The surface this nanobody covered on its target, a DUF6884 domain-containing protein from Bacillales, combined an acidic spot at the start of a strand with a largely hydrophobic patch formed by that strand, a neighbouring loop and the end of a helix. All structures and outcomes here were model predictions, so experiments might show something different.

Target sequence: MKIALISCTKKKRSYPCAAKEMYESSSLFTKAVAFVEKKGYDDWFILSAKYGLLPKDMVIDPYDVTLNQMKAPEIIAWSEKVFQQLKAIHPTEVDFFAGKKYRHYLIPMLESQGIRCRVPLQGMKIGEQLEFYNKALNEIHS

Starting nanobody: QVQLVESGGGLVQAEGSLRLSCLVSGDTSGVLMMGWYRQAPGKQREFVARILSSGKLQYADSVRGRFTISKDNSKKTLYLQMGSLQPEDTAVYYCRLVAFGEYWGQGTQVTVSS

Modelled complex:
């Protein structure tokens, strides 16, 4: 099973909705979702600072928790929670569309279990990531 | 709390068919995956079939083309339709649900006679 993980964003809707709709005000999030859904992953999930590994259709309340506000011990604890959730669904390959704090501790945990991890946009700044998605989505349409 | 109760197991002749049901009760928010596993006598528990949160279906190679997993959300029930059954399919079949926790049913015995 090959899956994609997309990190949540700071800006959220102000009312309960499906998790995939909670972050729709972010262009980066919506382009990542569009790209991932066209690339034929078996499934994709949201990396949520509050919920951990979050299925896209779960109805959630808005929240104001981010990993940016956390110190390393808290980020490690969060990563361990997500690691246990991922182990339970037994992925073989995981692609990360997520900021460094969401993946830094999690990737070594997954790789220790023989799970292949990739960061397709590694080293790109936000503007470069948006350009990548725009180009990739145009090529899919053309 | 989530509870899983399997039913529909029994004795069936080779080449026969059987439908297993798994009734899900309790809080099912945040389901990541639902599936079926089996354990034959003297063997380790093995994967049979699963439904991902995307709705995509996955099967073990040994059952692909013969078994069909499905769910009915209105009845909160996961199904395993088993066709072309062989003696090697004899096992206890377990329902599994992964959400914020992992849950297993108690299992239902399937016996395929030659």
């Amino acid at each position: 099973m090959k899956i994609a993980l997309i990190s949540c964003t700071k800006k959220k809707r102000s009312y309960p909705c499906a998790a995939k709709e909670m972050y729709e005000s972010s262009s980066l999030f919506t382009k990542a979702v569009a790209f991932v859904e066209k690339k034929g992953y078996d499934d994709w999930f949201i990396l949520s600072a509050k919920y951990g590994l979050l299925p896209k259709d779960m109805v959630i309340d808005p929240y104001d928790v981010t990993l940016n506000q956390m110190k390393a011990p808290e980020i490690i604890a969060w990563s361990e929670k997500v690691f246990q959730q991922l182990k339970a669904i037994h992925p073989t390959e995981v692609d990360f569309f997520a900021g460094k704090k969401y993946r830094h501790y999690l990737i070594p945990m997954l790789e220790s279990q023989g799970i292949r991890c990739r960061v397709p946009l590694q080293g790109m700044k936000i503007g470069e990531q948006l350009e990548f998605y725009n180009k990739a989505l145009n090529e899919i349409h053309s | 709390q989530v509870q899983l109760v399997e039913s529909g197991g029994g004795l069936v002749q080779a080449e026969g068919s059987l439908r297993l049901s798994c009734l899900v009760s309790g809080d099912t928010s945040g389901v990541l995956m639902m599936g079926w596993y089996r354990q034959a006598p003297g063997k380790q528990r093995e994967f049979v079939a699963r439904i991902l949160s995307s709705g995509k279906l996955q099967y073990a190679d040994s059952v692909r083309g013969r078994f069909t997993i499905s769910k009915d959300n209105s009845k909160k029930t996961l199904y395993l339709q088993m066709g072309s059954l062989q003696p090697e399919d004899t096992a206890v079949y377990y329902c599994r649900l992964v959400a914020f926790g992992e849950y297993w049913g108690q299992g239902t015995q399937v016996t395929v006679s030659s």

Numbering is sequential along each chain, with no antibody scheme. At the start, the binder's CDR2 faced the target's acidic D42 and D43, its CDR1 residue L32 sat on the hydrophobic patch around F45, and its CDR3 reached the helix at A88 and I89 and the loop at Y51 and M58. Each mutant was built on the running best and compared with it.

On a quick pass, V98W seemed to hurt predicted binding badly. The binder's V98, in CDR3, had rested against the target's A88 and I89, and with tryptophan no reliable pose emerged. The indole was probably too bulky for a spot so close to the helix.

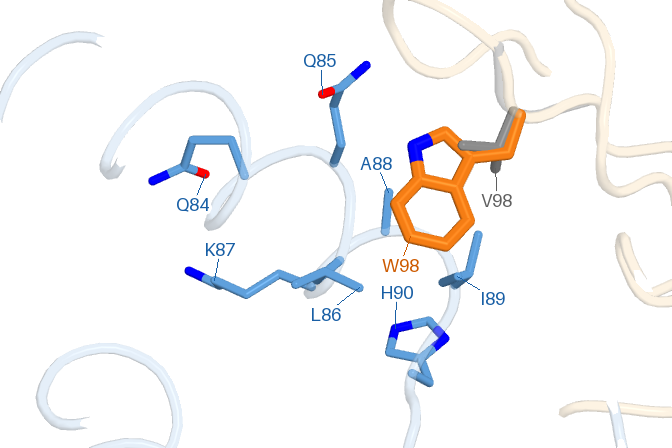
V98W overlaid on the earlier pose near target Q85, A88 and I89, with the old side chain gray, the new one orange and target residues blue. In every panel, a dashed line is a polar contact in that particular model; a bond that most other predictions lack is treated as absent in the text.

For L52F/V98I, the computed consequence for complex formation was a large loss. The binder's L52, in CDR2, had lain against target M1, D42 and D43. Both replacements added bulk where contact already existed, and the binder could no longer be placed with confidence. Crowding was plausible at either site.

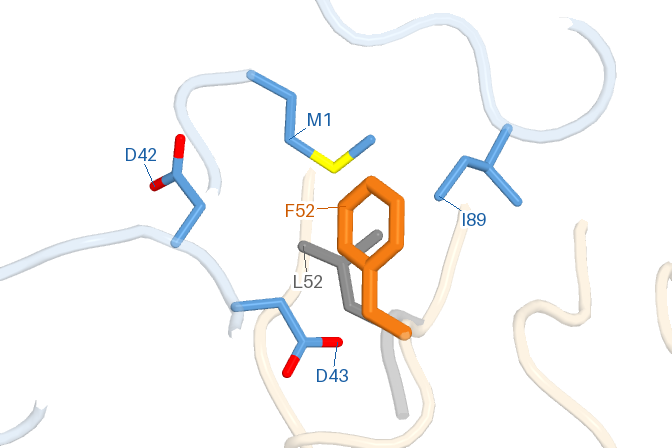
L52F overlaid on the earlier pose beside target M1, D42 and D43.

Carrying S53T, the binder improved in predicted binding, and this became the running best. The CDR2 serine had hydrogen-bonded to target D43 through both its backbone and its side chain. Threonine kept those bonds and added one to the target's K56. Its extra methyl may have held the hydroxyl in a better orientation between the acid and the lysine.

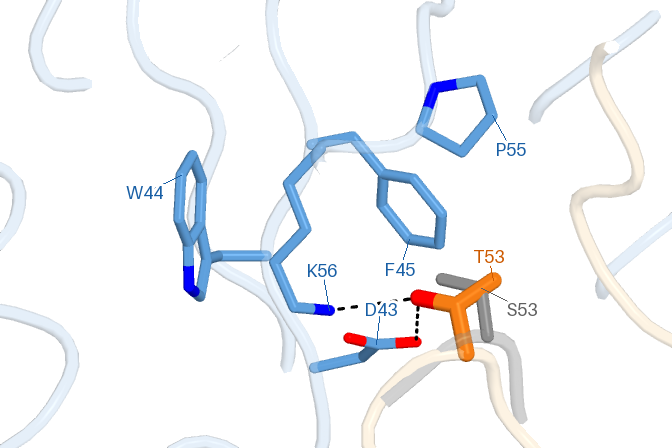
S53T with target D43, F45 and K56.

G30I/Q58L looked very damaging to modelled binding. The binder's G30, in CDR1, had only grazed target P55 and M58, while its Q58, in CDR2, brushed M1 and D42. No dependable pose remained, which such light contacts hardly explained. The glycine may have been needed for loop shape.

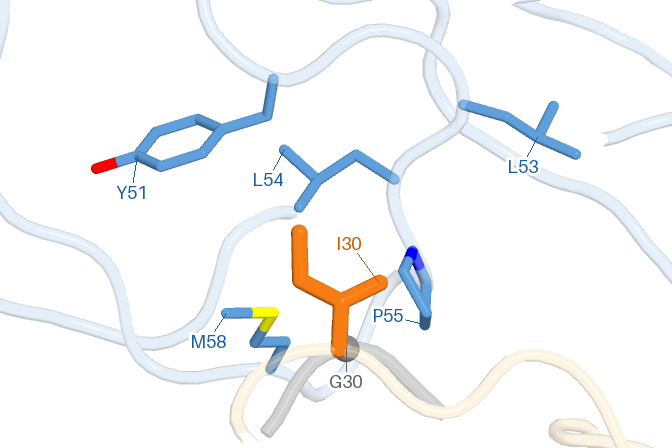
G30I near target Y51, P55 and M58.

The predicted result of L52S/R96T/E102I was a steep loss. In CDR3, R96 had hydrogen-bonded to the backbone of target A88, and E102 lay just within reach of the same residue. Threonine was probably too short to keep that bond, and serine offered less packing than L52. The pose became uncertain, but no single replacement could be blamed.

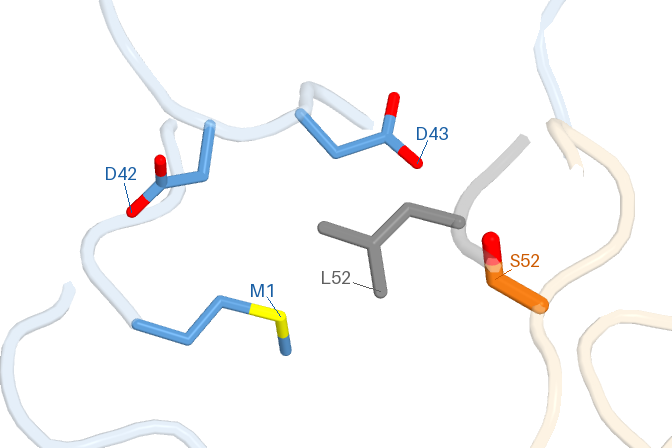
L52S beside target M1, D42 and D43.

With L32H/L52G, the binder was expected to bind far worse than the running best. Its L32 had nestled against target F45, L53, P55 and I89. This mutant put a more polar ring on that greasy patch while removing the side chain at 52, and no trustworthy complex was found.

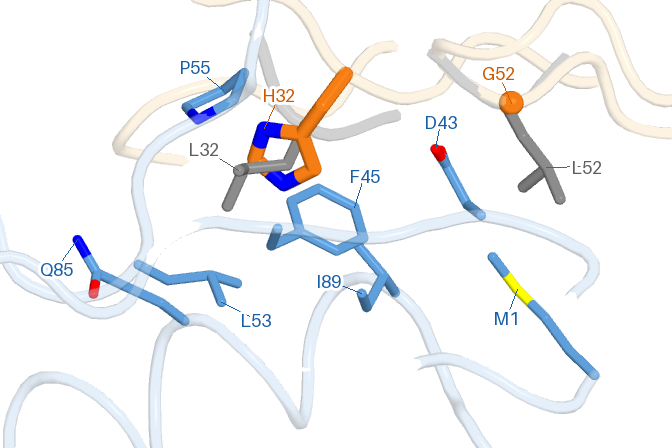
L32H/L52G with target M1, D43, F45, L53, P55 and I89.

L32H/Q58G also appeared to weaken predicted binding sharply. It paired the same histidine with removal of the glutamine that skimmed target M1 and D42. With no settled pose to inspect, the two effects could not be separated.

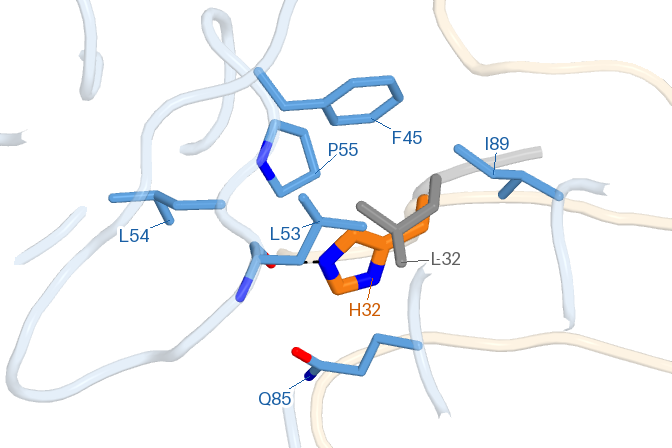
L32H among target F45, L53, P55 and I89.

For T53I/K56N, the modelled effect on the complex was a heavy loss. Isoleucine lacked the hydroxyl that had bonded to target D43 and K56, and asparagine could not reproduce the salt bridge from the binder's own K56 to target D42. Giving up both polar anchors in CDR2 was a likely reason the binder had no clear placement.

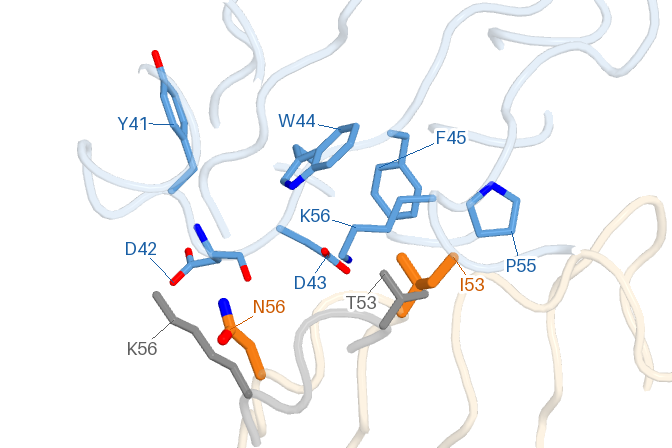
T53I/K56N overlaid on the earlier pose near target D42, D43 and K56.

Carrying Q58G alone, the binder was severely impaired in computed binding. The glutamine's faint contact with target M1 and D42 did not account for the loss of a credible pose. Glycine may have loosened the edge of CDR2 in this particular sequence.

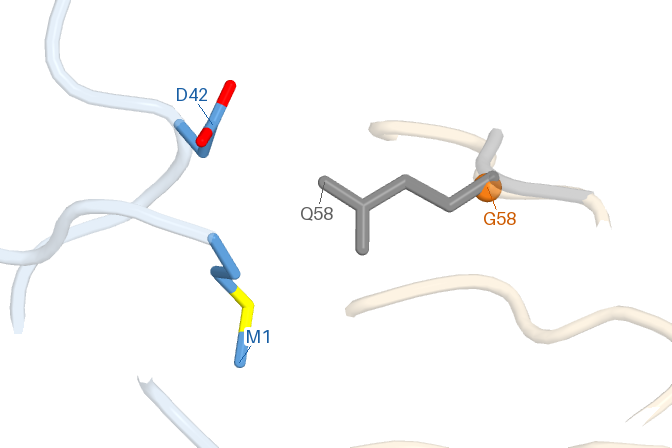
Q58G overlaid on the earlier pose beside target M1 and D42.

G30D/R50Y seemed to cut predicted binding drastically. The binder's R50, in CDR2, had leaned on target M1 and hydrogen-bonded to the backbone of I89. Tyrosine lacked arginine's flexible reach, and aspartate put a charge near target P55 and M58. Either could have left the pose unresolved.

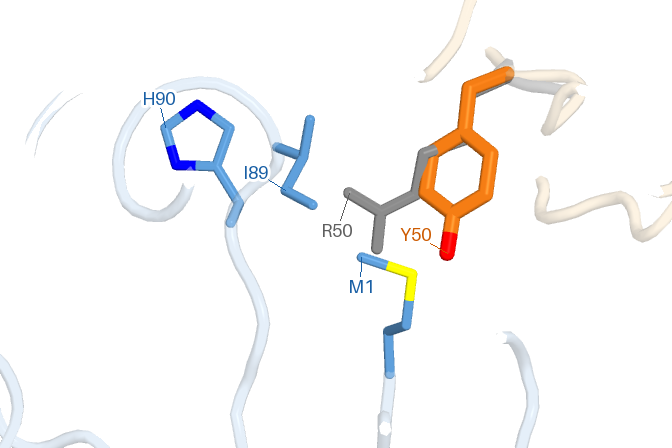
R50Y overlaid on the earlier pose near target M1, I89 and H90.

The computed outcome of T28I/L32H/L52G was a gain, and all three replacements joined S53T in the running best. H32 gave up leucine's contact with target I89, but still packed against F45, L53 and P55 and added a hydrogen bond to the L53 backbone. G52 only grazed target D43, perhaps making room for CDR2 to settle. The binder's T53 now packed against D43, and its S54 traded that packing and a bond to the D42 backbone for hydrogen bonds to target D43 and K56. Its V98 lost contact with A88.

Only T28I distinguished this mutant from L32H/L52G, yet neither threonine nor isoleucine at this CDR1 position made steady contact with the target. Its effect was presumably indirect, perhaps through loop shape.

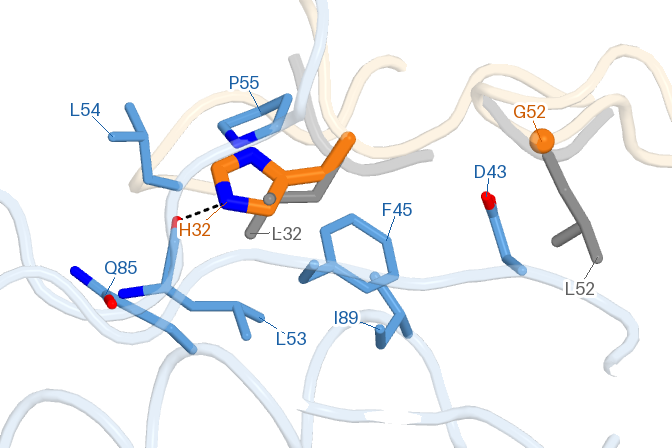
L32H/L52G with target D43, F45, L53 and P55.

With G30F/T53V/S54I, predicted binding fell far below the running best. The binder's T53 and S54 had both hydrogen-bonded to target D43 and K56, and hydrophobic side chains could not supply those hydroxyls. That may explain why no convincing pose appeared, although G30 had also been replaced by a large ring.

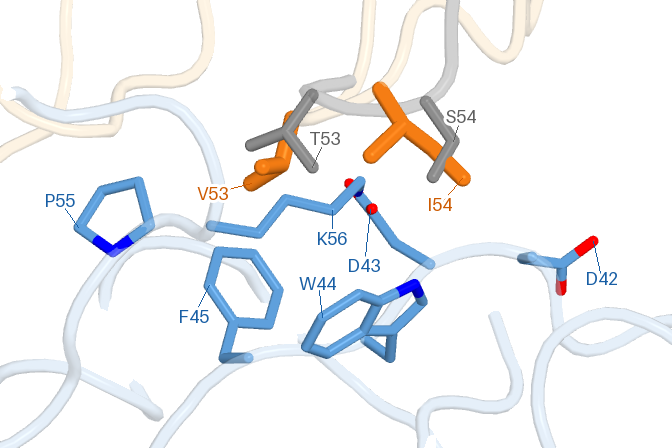
T53V/S54I overlaid on the earlier pose near target D42, D43 and K56.

G30P by itself looked highly detrimental to modelled binding. The glycine had made only glancing contact with target P55, D57 and M58, yet the pose became unreliable. Every mutant replacing it had fared badly, suggesting that CDR1 needed glycine's flexibility or small size, though only proline was tested alone.

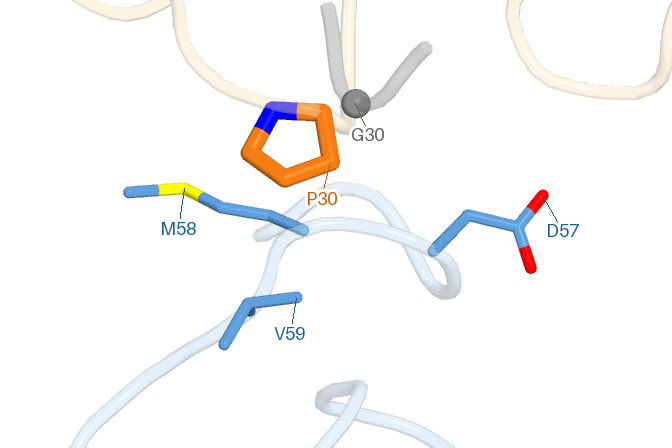
G30P overlaid on the earlier pose near target D57, M58 and V59.

Reverting with T53S made essentially no difference to predicted complex formation, so threonine stayed. Serine kept the backbone hydrogen bond to target D43 and the packing on F45, but lost the other bonds to D43 and K56, while the binder's V98 regained A88. Threonine may have mattered less now that the binder's S54 also reached those charged residues.

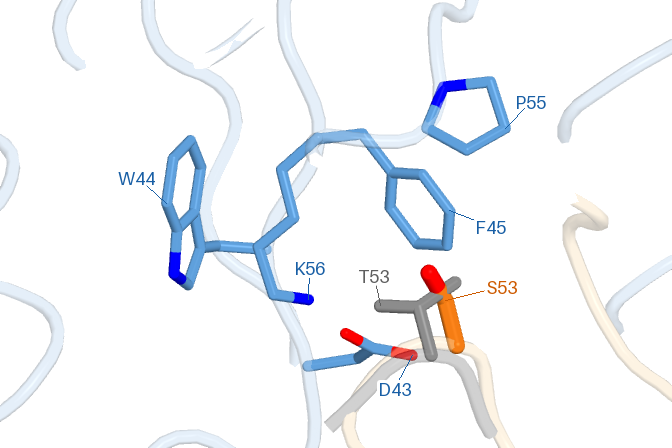
T53S with target D43, F45 and K56.

Carrying R50F/S54R/F100R, the binder was predicted to be greatly impaired. Its F100, in CDR3, had packed against target Y51, L54, P55 and M58, a nonpolar site poorly suited to arginine. The mutant also put a long cation in place of S54 near the target's K56, and removed R50, by then only lightly touching M1, I89 and H90. It gave no firm pose, and the cause could not be narrowed down.

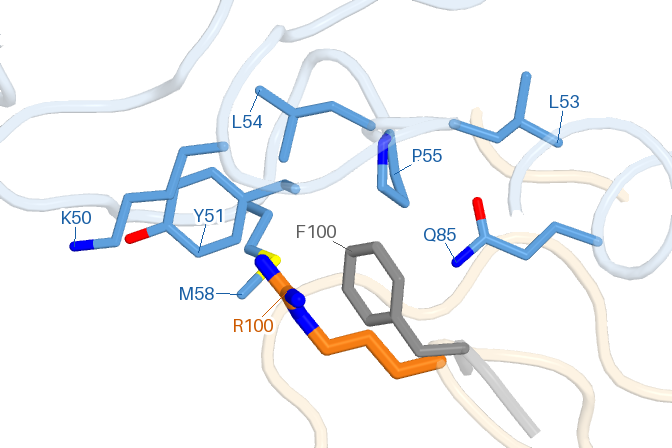
F100R overlaid on the earlier pose among target Y51, L54, P55 and M58.

L57T/Q58G seemed to help predicted binding, and both replacements were kept. Neither T57 nor G58, in CDR2, contacted the target steadily. The binder's R50 packed against target M1 again, while S54 lost its backbone bond to D43. These shifts did not clearly explain the gain. Q58G alone had been costly earlier, so L57T, the intervening replacements or both apparently changed what the loop tolerated.

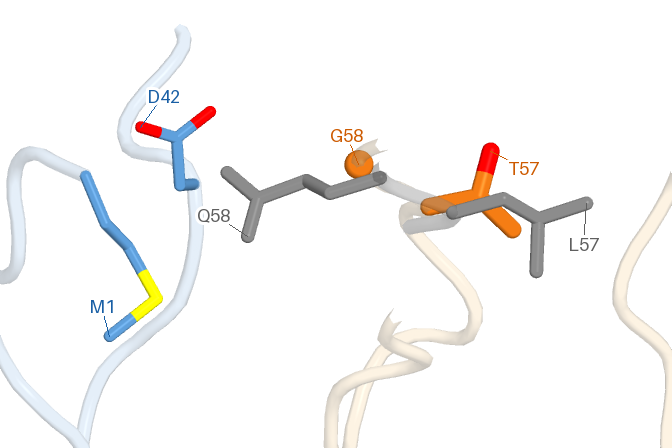
L57T/Q58G near target M1 and D42.

The best design overall carried T28I/L32H/L52G/S53T/L57T/Q58G. It had a confidently modelled interface and was predicted to bind far better than the starting nanobody.

Final sequence: QVQLVESGGGLVQAEGSLRLSCLVSGDISGVHMMGWYRQAPGKQREFVARIGTSGKTGYADSVRGRFTISKDNSKKTLYLQMGSLQPEDTAVYYCRLVAFGEYWGQGTQVTVSS

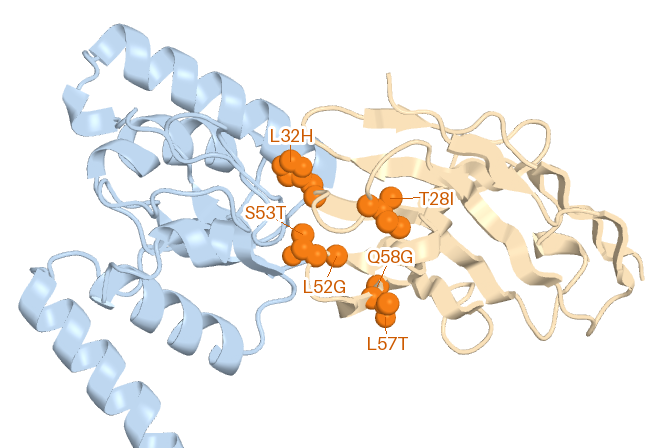
The final complex, with the target pale blue, the binder pale orange and the side chains that differ from the start shown as orange spheres.

For this target, the predictions favored a polar CDR2 against the charged residues: small hydroxyl side chains at binder positions 53 and 54 for target D43 and K56, and a lysine at 56 for D42. On the hydrophobic patch, they favored a residue at 32 that packed against target F45, L53 and P55, with histidine also bonding to the backbone when accompanied by I28 and G52. The binder's F100 covered the loop around Y51 and M58, its compact V98 and M33 met I89, R96 bonded to the A88 backbone, and R50 rested on M1.

The predictions argued against tryptophan at 98 and against replacing G30. Hydrophobic residues at 53 and 54 and a charge at 100 also looked unwise, though these were tested only in combinations. Replacements at 32, 52 and 58 depended on the surrounding sequence, so they were best judged together with loop positions that made no steady contact with the target.